# Nanobody variants against a GIY-YIG domain-containing protein

The target was a GIY-YIG domain-containing protein, or possibly one domain of it, from candidate division TM6 bacterium GW2011_GWE2_41_16.

Target sequence: MFYVYVLKSLSFPDQIYVGFTNDVEQRFAAHNAGNSPHTKKYRPWTLEFYACFRNEKSAFEFEKYLKSCSGRAFMIKRLL

Starting nanobody, numbered sequentially along the chain: QVQLVESGGGLVQPGGRLRLSCAASGFTFSDSIMQWYRQSPGTERELVAAIKVETGKADYGDSVKGRFTISRDNAKTTVYLEMNSLKPEDTATYYCSAIAKLRIYWGRGTQVTVSS

Predicted starting complex, target first:
Amino acid sequence: MFYVYVLKSLSFPDQIYVGFTNDVEQRFAAHNAGNSPHTKKYRPWTLEFYACFRNEKSAFEFEKYLKSCSGRAFMIKRLL
Amino acid sequence: QVQLVESGGGLVQPGGRLRLSCAASGFTFSDSIMQWYRQSPGTERELVAAIKVETGKADYGDSVKGRFTISRDNAKTTVYLEMNSLKPEDTATYYCSAIAKLRIYWGRGTQVTVSS
Repeated sequence: MFYVYVLKSLSFPDQIYVGFTNDVEQRFAAHNAGNSPHTKKYRPWTLEFYACFRNEKSAFEFEKYLKSCSGRAFMIKRLL
Repeated sequence: QVQLVESGGGLVQPGGRLRLSCAASGFTFSDSIMQWYRQSPGTERELVAAIKVETGKADYGDSVKGRFTISRDNAKTTVYLEMNSLKPEDTATYYCSAIAKLRIYWGRGTQVTVSS
């Protein structure tokens, strides 16, 4: 199974992170443990949304979409 | 039900030391990330230290490296923060936090005051 997830910083509410993984529990824990330099300084992170896909390509395309301008607008308006 | 109970806070002079404890229950301790955060009035919560309970691997905020040590006791399901060489800027409410499964849990906090 493949996951696309959205994190929001508790301390910096404007900071949103979109990621892709095959293990959302491990990845969420890793971000909050400081194992990712991109997200380390905005800890702690809350998990706002995740979606599970059988198809890896579908998950990858959804991540790309959420990172686009239109996807970001959708995410802010509908997911967050 | 998850519970995180901090203790060991208090008033201490600059250069002093304290040891904070966080007793944890209601989740699988060995699978968790345990953390200490702190917050002063008018500021955002700041990471102080984190430990992956399974491995004992620790990480520290830049402002406390070399002065603070996080550790755990698996038998007591307890996390500690040894604070040495305390400075007035370390004054804050210190919060224990646990990451288990897809959730982050918070304790009620313990006050640490460093002042002459």

All structures and outcomes described here came from computational predictions, and no affinity was measured.

## CDR3 and the target's helical face

Design 1 carried the change I99T in the binder's CDR3 and scored about level with the starting design. Isoleucine had rested against the target's helical residues F28, A29 and N32. The smaller threonine kept those contacts and added a hydrogen bond to N32, while binder Q35 lost its hydrogen bond to that residue's backbone. The gain and loss may have cancelled, and the starting sequence remained the working design.

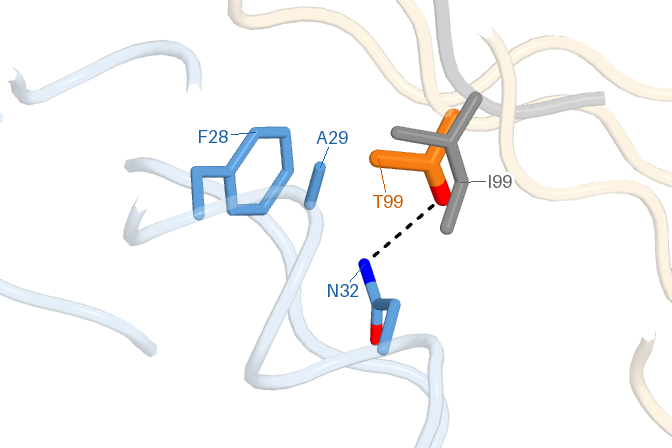
Binder change I99T, with the old side chain in gray, the new one in orange and target F28, A29 and N32 in blue. Each close-up shows one of several predicted models, with close polar atoms joined by dashes; the text follows the consensus of the predictions, so the two can differ.

Design 2 combined Q35R in CDR1 with L102M in CDR3 and was predicted to diminish binding greatly. Binder Q35 had bonded to the backbone of target N32, and binder L102 had lain against target V24, E25, L47 and Y50, where helix and strand met. The variant could not be placed reliably and was discarded. Arginine may have been too long, or methionine too flexible, but their effects were not separated.

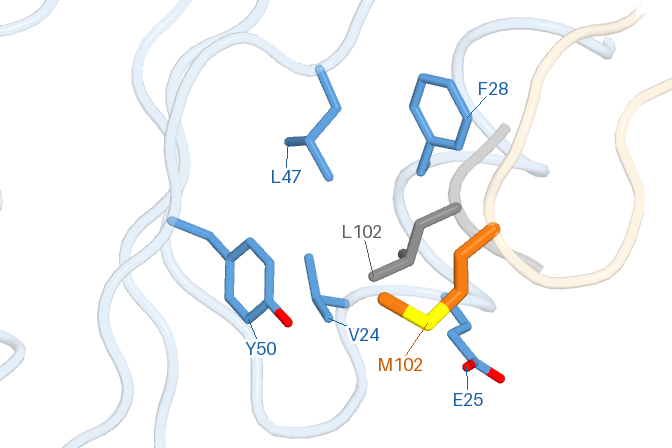
L102M laid onto the earlier pose, beside target V24, E25, F28, L47 and Y50.

Design 3 paired K52D in CDR2 with I99T and scored far above the working design. Threonine behaved as before, bonding to target N32 while binder Q35 lost its bond. Since I99T alone had been neutral, the comparison pointed to K52D, although neither lysine nor aspartate held a steady contact there. Reversing the charge may have suited a site bearing target K40 and R43, but the contacts did not explain the gain. Both changes were carried forward.

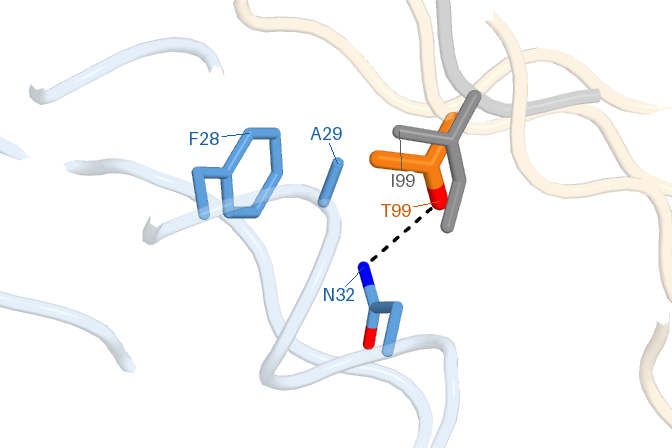
I99T beside target F28, A29 and N32.

In design 4, the single CDR3 change L102E was expected to reduce affinity sharply. Leucine had covered the largely hydrophobic patch of target V24, E25, L47 and Y50, whereas glutamate left the binder without a dependable pose. A carboxylate there would probably be costly to remove from water and could be repelled by target E25. Leucine was retained.

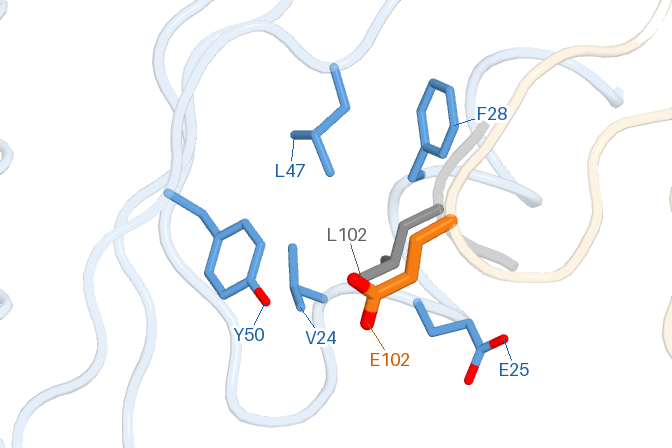
L102E laid onto the earlier pose, among target V24, E25, F28, L47 and Y50.

## The three CDRs along the helix and adjoining loop

Design 5 introduced D59S in CDR2 with the reversion T99I, and the pair was expected to hurt considerably. Binder D59 had formed salt bridges with the target's loop residues K40 and R43, and binder T99 had bonded to target N32. No convincing complex emerged, and neither change was kept. Because isoleucine and threonine had earlier scored alike, the lost charge at position 59 was the likelier cause, though it was not tested alone.

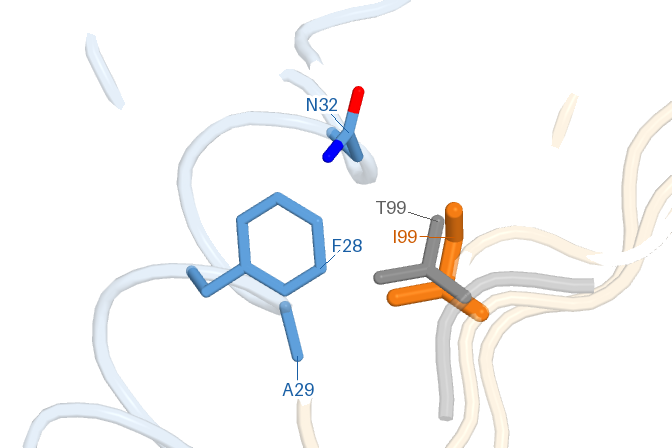
T99I with target F28, A29 and N32.

With I33F in CDR1 and K57G in CDR2, design 6 scored far below the working design and was set aside. Binder I33 had fitted against target A29 and A33, but phenylalanine kept only the contact with A33. Binder K57 had grazed target N35, and glycine made no lasting contact. The ring may have fitted poorly against these helical alanines, or glycine may have loosened CDR2.

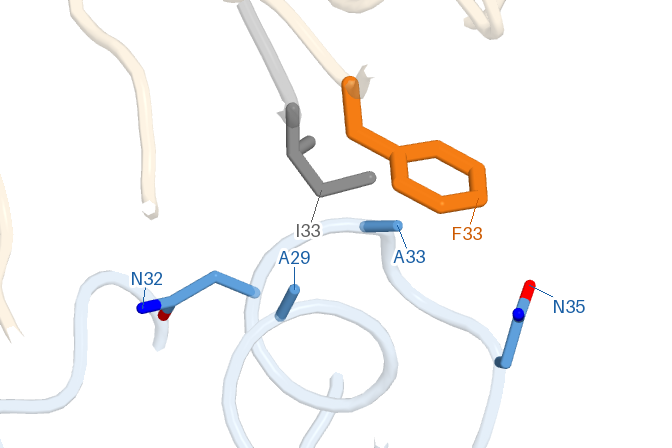
I33F near target A29, N32, A33 and N35.

Design 7, carrying I33W in CDR1 and L102W in CDR3, was predicted to diminish binding severely. The binder's isoleucine had met target A29 and A33, and its leucine the patch around target L47 and Y50. With both replaced, its placement became uncertain. Tryptophan is also hydrophobic, so excess bulk at one or both sites was a plausible explanation. The working design stood.

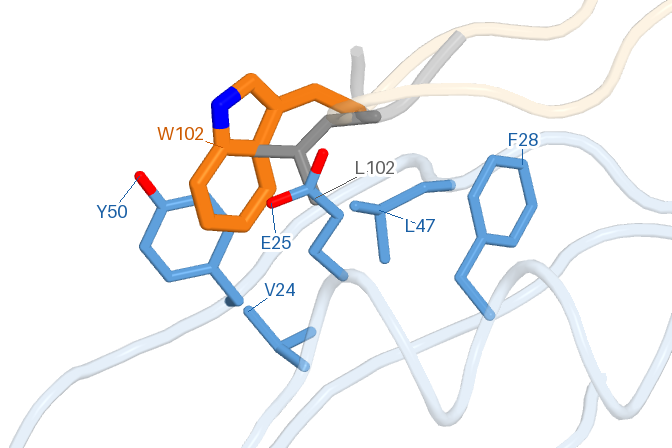
L102W with target V24, E25, F28, L47 and Y50.

The changes in design 8, A50K in CDR2 and R103Y in CDR3, were expected to reduce affinity substantially. Binder A50 had lightly touched target N32, A33 and R43, and binder R103 had just reached target F28. The variant found no reliable pose and was dropped. Lysine may have crowded the space that alanine occupied and brought a like charge toward target R43, although the tyrosine could also have contributed.

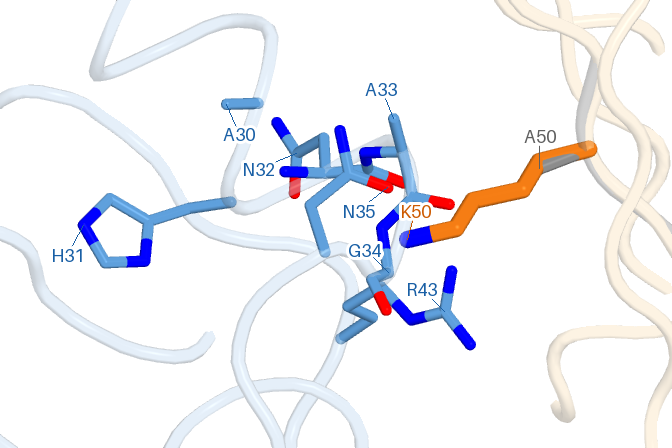
A50K laid onto the earlier pose, near target A30 through N35 and R43.

## Hydrophobic contacts and the charged edge

Design 9 brought together D59P in CDR2 with T99S and L102E in CDR3, and scored far below the working design. The replaced residues had engaged, respectively, target K40 and R43, the helix around target N32, and the hydrophobic patch. No trustworthy arrangement was predicted, and nothing was retained. L102E had already been damaging alone, so the result said little about proline or serine.

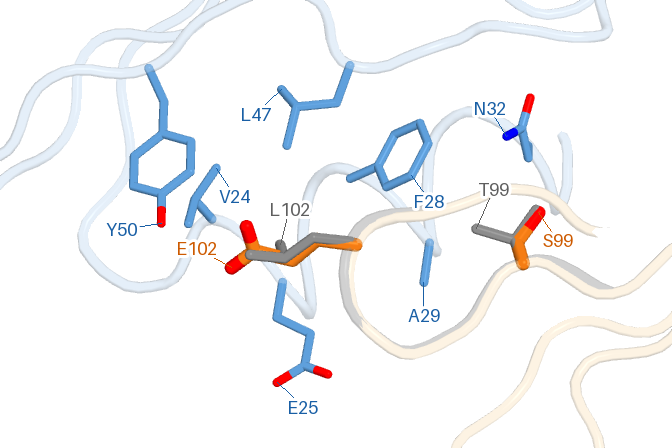
L102E and T99S laid onto the earlier pose, with target V24, E25, F28, A29, N32, L47 and Y50.

Design 10 changed each CDR, through I33S, K57Q and T99L, and was expected to hurt badly. Binder I33 and T99 had both leaned on the target helix, while binder K57 only brushed target N35. The variant had no well-defined pose and was not adopted. Serine offered less nonpolar surface, and leucine could not supply threonine's hydrogen bond to target N32, but the loss could not be assigned to any one change.

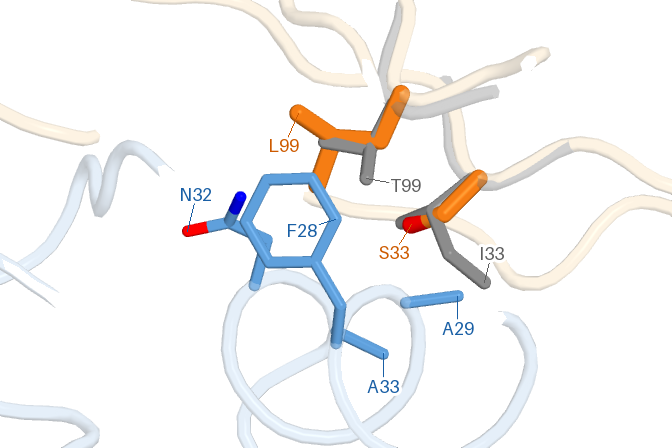
T99L and I33S laid onto the earlier pose, beside target F28, A29, N32 and A33.

In design 11, I33L in CDR1 and D59G in CDR2 were predicted to diminish binding markedly. The earlier contacts, binder I33 with target A29 and A33 and binder D59 with target K40 and R43, gave way to an uncertain complex. Glycine removed the charge needed for the salt bridges, echoing design 5, although leucine's different branching might also have mattered. Both changes were discarded.

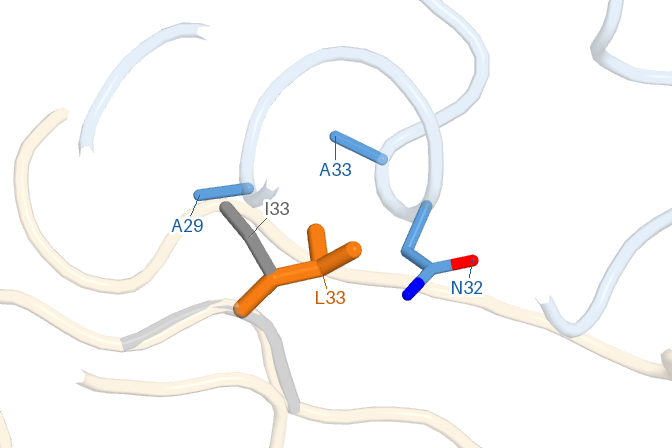
I33L laid onto the earlier pose, next to target A29, N32 and A33.

Design 12 altered CDR3 with L102V and I104R and scored far below the working design, which was kept. Binder L102 had spanned the hydrophobic patch, and binder I104 had skimmed target F28, N32, P44, W45 and T46. The new contacts could not be established. Valine may have been too short for the patch, or arginine poorly suited to an uncharged surface close to target R43.

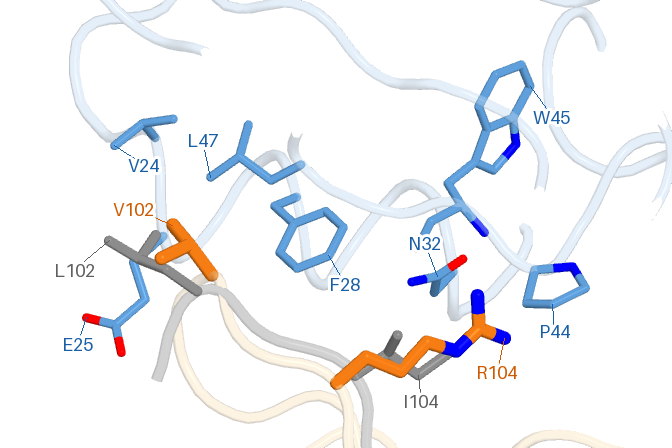
L102V and I104R laid onto the earlier pose, with target V24, E25, F28, N32, P44, W45 and L47.

Design 13 contained only E54K, in CDR2, and was predicted to boost binding. Neither glutamate nor lysine made a persistent contact with the target, so the contacts offered no explanation. This charge reversal ran opposite to the nearby K52D, which argued against a simple rule that a more negative CDR2 was better. E54K joined the working design.

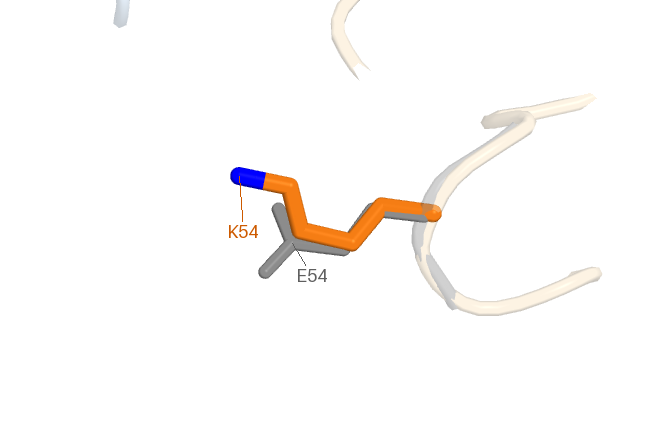
E54K, with no target residue close enough to be drawn.

## CDR1 and CDR3 across the helix and strand

Design 14 combined I33L in CDR1 with T99H and I104E in CDR3 and was expected to reduce affinity greatly. Binder I33 and T99 had sat on the helix around target A29, with binder I104 near target P44. The variant adopted a different pose: its L33 met target K64 and K67, its H99 hydrogen-bonded to target E63 and K67, and its E104 had no stable partner. The move suggested that the original site no longer fitted, and the changes were rejected.

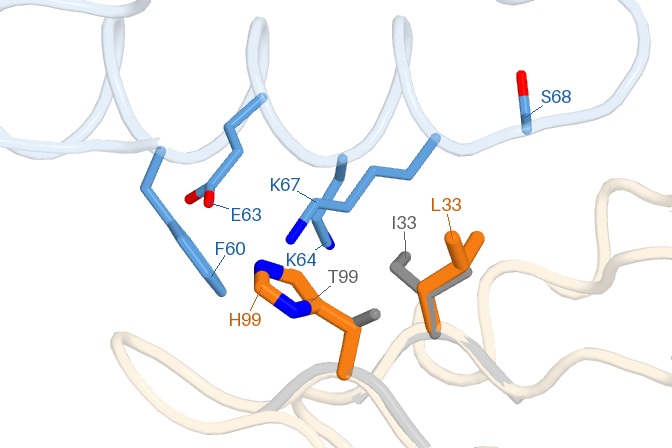
T99H and I33L, with the old binder laid onto the new pose, near target F60, E63, K64, K67 and S68.

I33R in CDR1 and D59W in CDR2, the changes in design 15, were expected to hurt severely. In the working design, binder I33 lay against target A29 and A33, and binder D59 paired with target R43. The variant could not be positioned with any certainty and was abandoned. A long, charged side chain probably suited the alanines poorly, and tryptophan could not form the salt bridge, so either change might have been responsible.

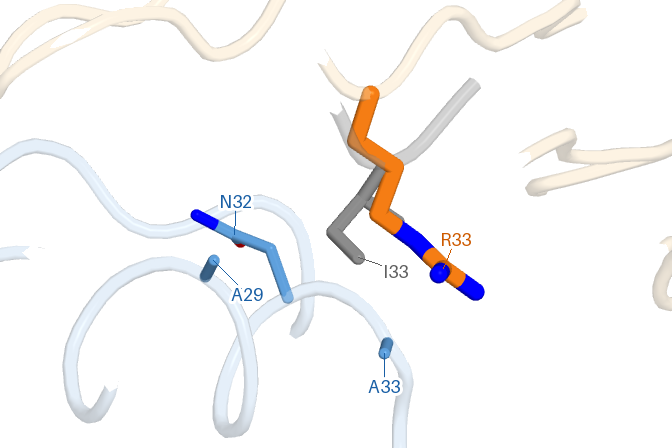
I33R beside target A29, N32 and A33.

Design 16, with I33T in CDR1 and K101G in CDR3, was expected to enhance affinity. Threonine preserved isoleucine's contacts with target A29 and A33, reached target N32 and hydrogen-bonded to the backbone of A29. Binder position 101 stayed in slight contact with target E25 and F28, while binder L102 lost its contact with target V24. Adding a hydroxyl while keeping a branched shape was a plausible source of the gain, though glycine may also have relaxed CDR3. Both changes were kept.

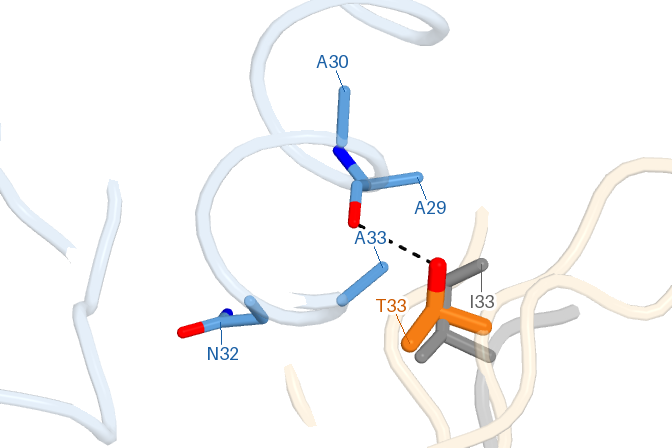
I33T with target A29, A30, N32 and A33.

Design 17 carried D52L in CDR2 with G101N and L102D in CDR3, and was predicted to diminish binding steeply. Binder D52 had by then come within reach of target A33 and N35, binder G101 bordered target E25 and F28, and binder L102 pressed against target E25, L47 and Y50. No credible pose remained, and the working design stood. An acid at position 102 recalled design 4, although the other changes could have added to the loss.

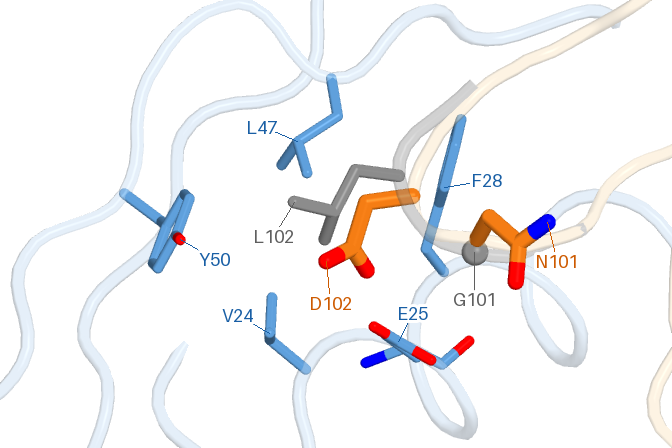
L102D and G101N laid onto the earlier pose, among target V24, E25, F28, L47 and Y50.

Design 18 paired T33N in CDR1 with I104L in CDR3 and scored far below the working design. Asparagine still met target A29 and A33 but lacked threonine's backbone hydrogen bond and its contact with target N32. Leucine settled against target P44, which isoleucine had only brushed. The contacts suggested that the damage arose at binder position 33, without proving it, and the pair was not carried forward.

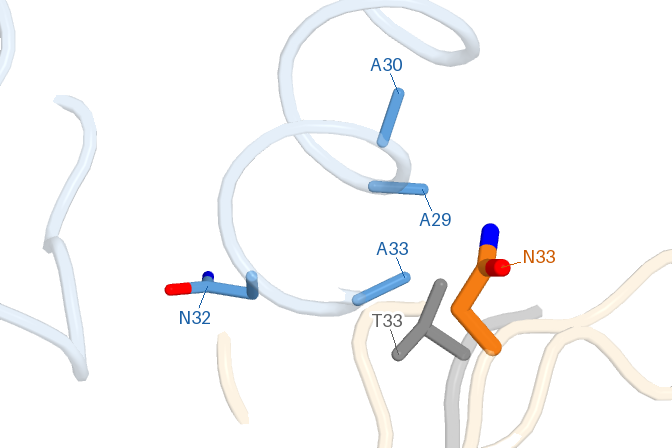
T33N near target A29, A30, N32 and A33.

In design 19, D31S in CDR1 together with R103G and I104L in CDR3 was predicted to boost binding. Binder positions 31 and 103 remained in marginal contact with target A29 and F28, respectively. Binder L104 rested on target P44 and T46, replacing isoleucine's scattered, glancing contacts. Leucine's shape may have suited this junction of loop and strand, perhaps helped by the neighbouring glycine. Its presence in design 18, however, showed that it did not guarantee a gain. All three changes were adopted.

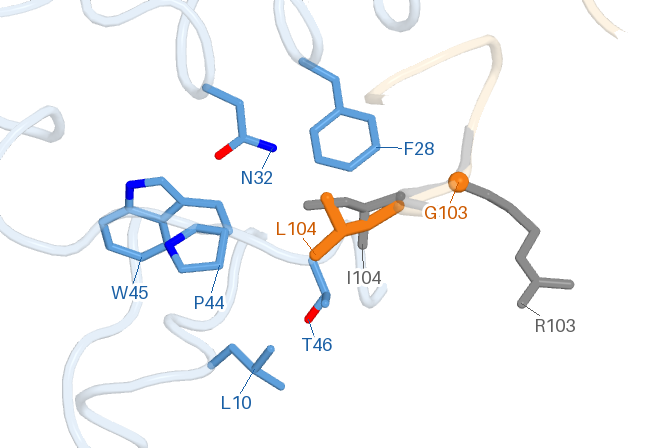
I104L and R103G with target L10, F28, N32, P44, W45 and T46.

## The interface as a whole

Design 19 was the best overall and scored far above the starting nanobody, with a confidently predicted interface. It differed from the start by D31S, I33T, K52D, E54K, I99T, K101G, R103G and I104L.

Final sequence: QVQLVESGGGLVQPGGRLRLSCAASGFTFSSSTMQWYRQSPGTERELVAAIDVKTGKADYGDSVKGRFTISRDNAKTTVYLEMNSLKPEDTATYYCSATAGLGLYWGRGTQVTVSS

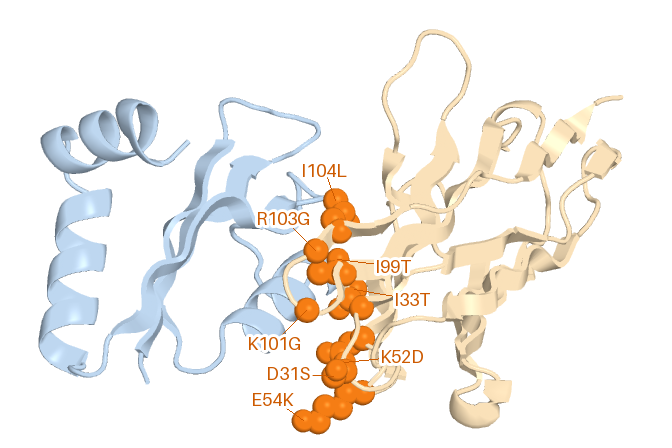
The whole final complex, with the target in pale blue, the binder in pale orange and side chains that differ from the start as orange spheres.

Against the target helix, the predictions favored compact, branched side chains. Binder T33 combined close packing with a hydrogen bond to the backbone of target A29, and binder T99 bonded to target N32, although threonine alone had scored no better than isoleucine there. Toward the strand, the favored design used leucines: binder L102 against target E25, L47 and Y50, and binder L104 against target P44 and T46.

At the target's loops, the predictions favored aspartate at binder position 59, paired with target K40 and R43, and at position 52, which ultimately hydrogen-bonded to target N35. The binder's small A50 fitted against target A33. Its framework aromatics, never varied, also took part, with Y37 on target R43 and P44 and W106 on target L10 and P44. Lysine was preferred to glutamate at binder position 54 for no evident structural reason.

The clearest thing to avoid was an acidic residue at binder position 102. Evidence from combined changes also weighed against removing binder D59, placing bulky residues at positions 33 or 50, and putting a charge at position 104. Overall, the predictions favored a binder that offered small side chains to the helix, aliphatic ones to the strand and a negative charge to the basic loop.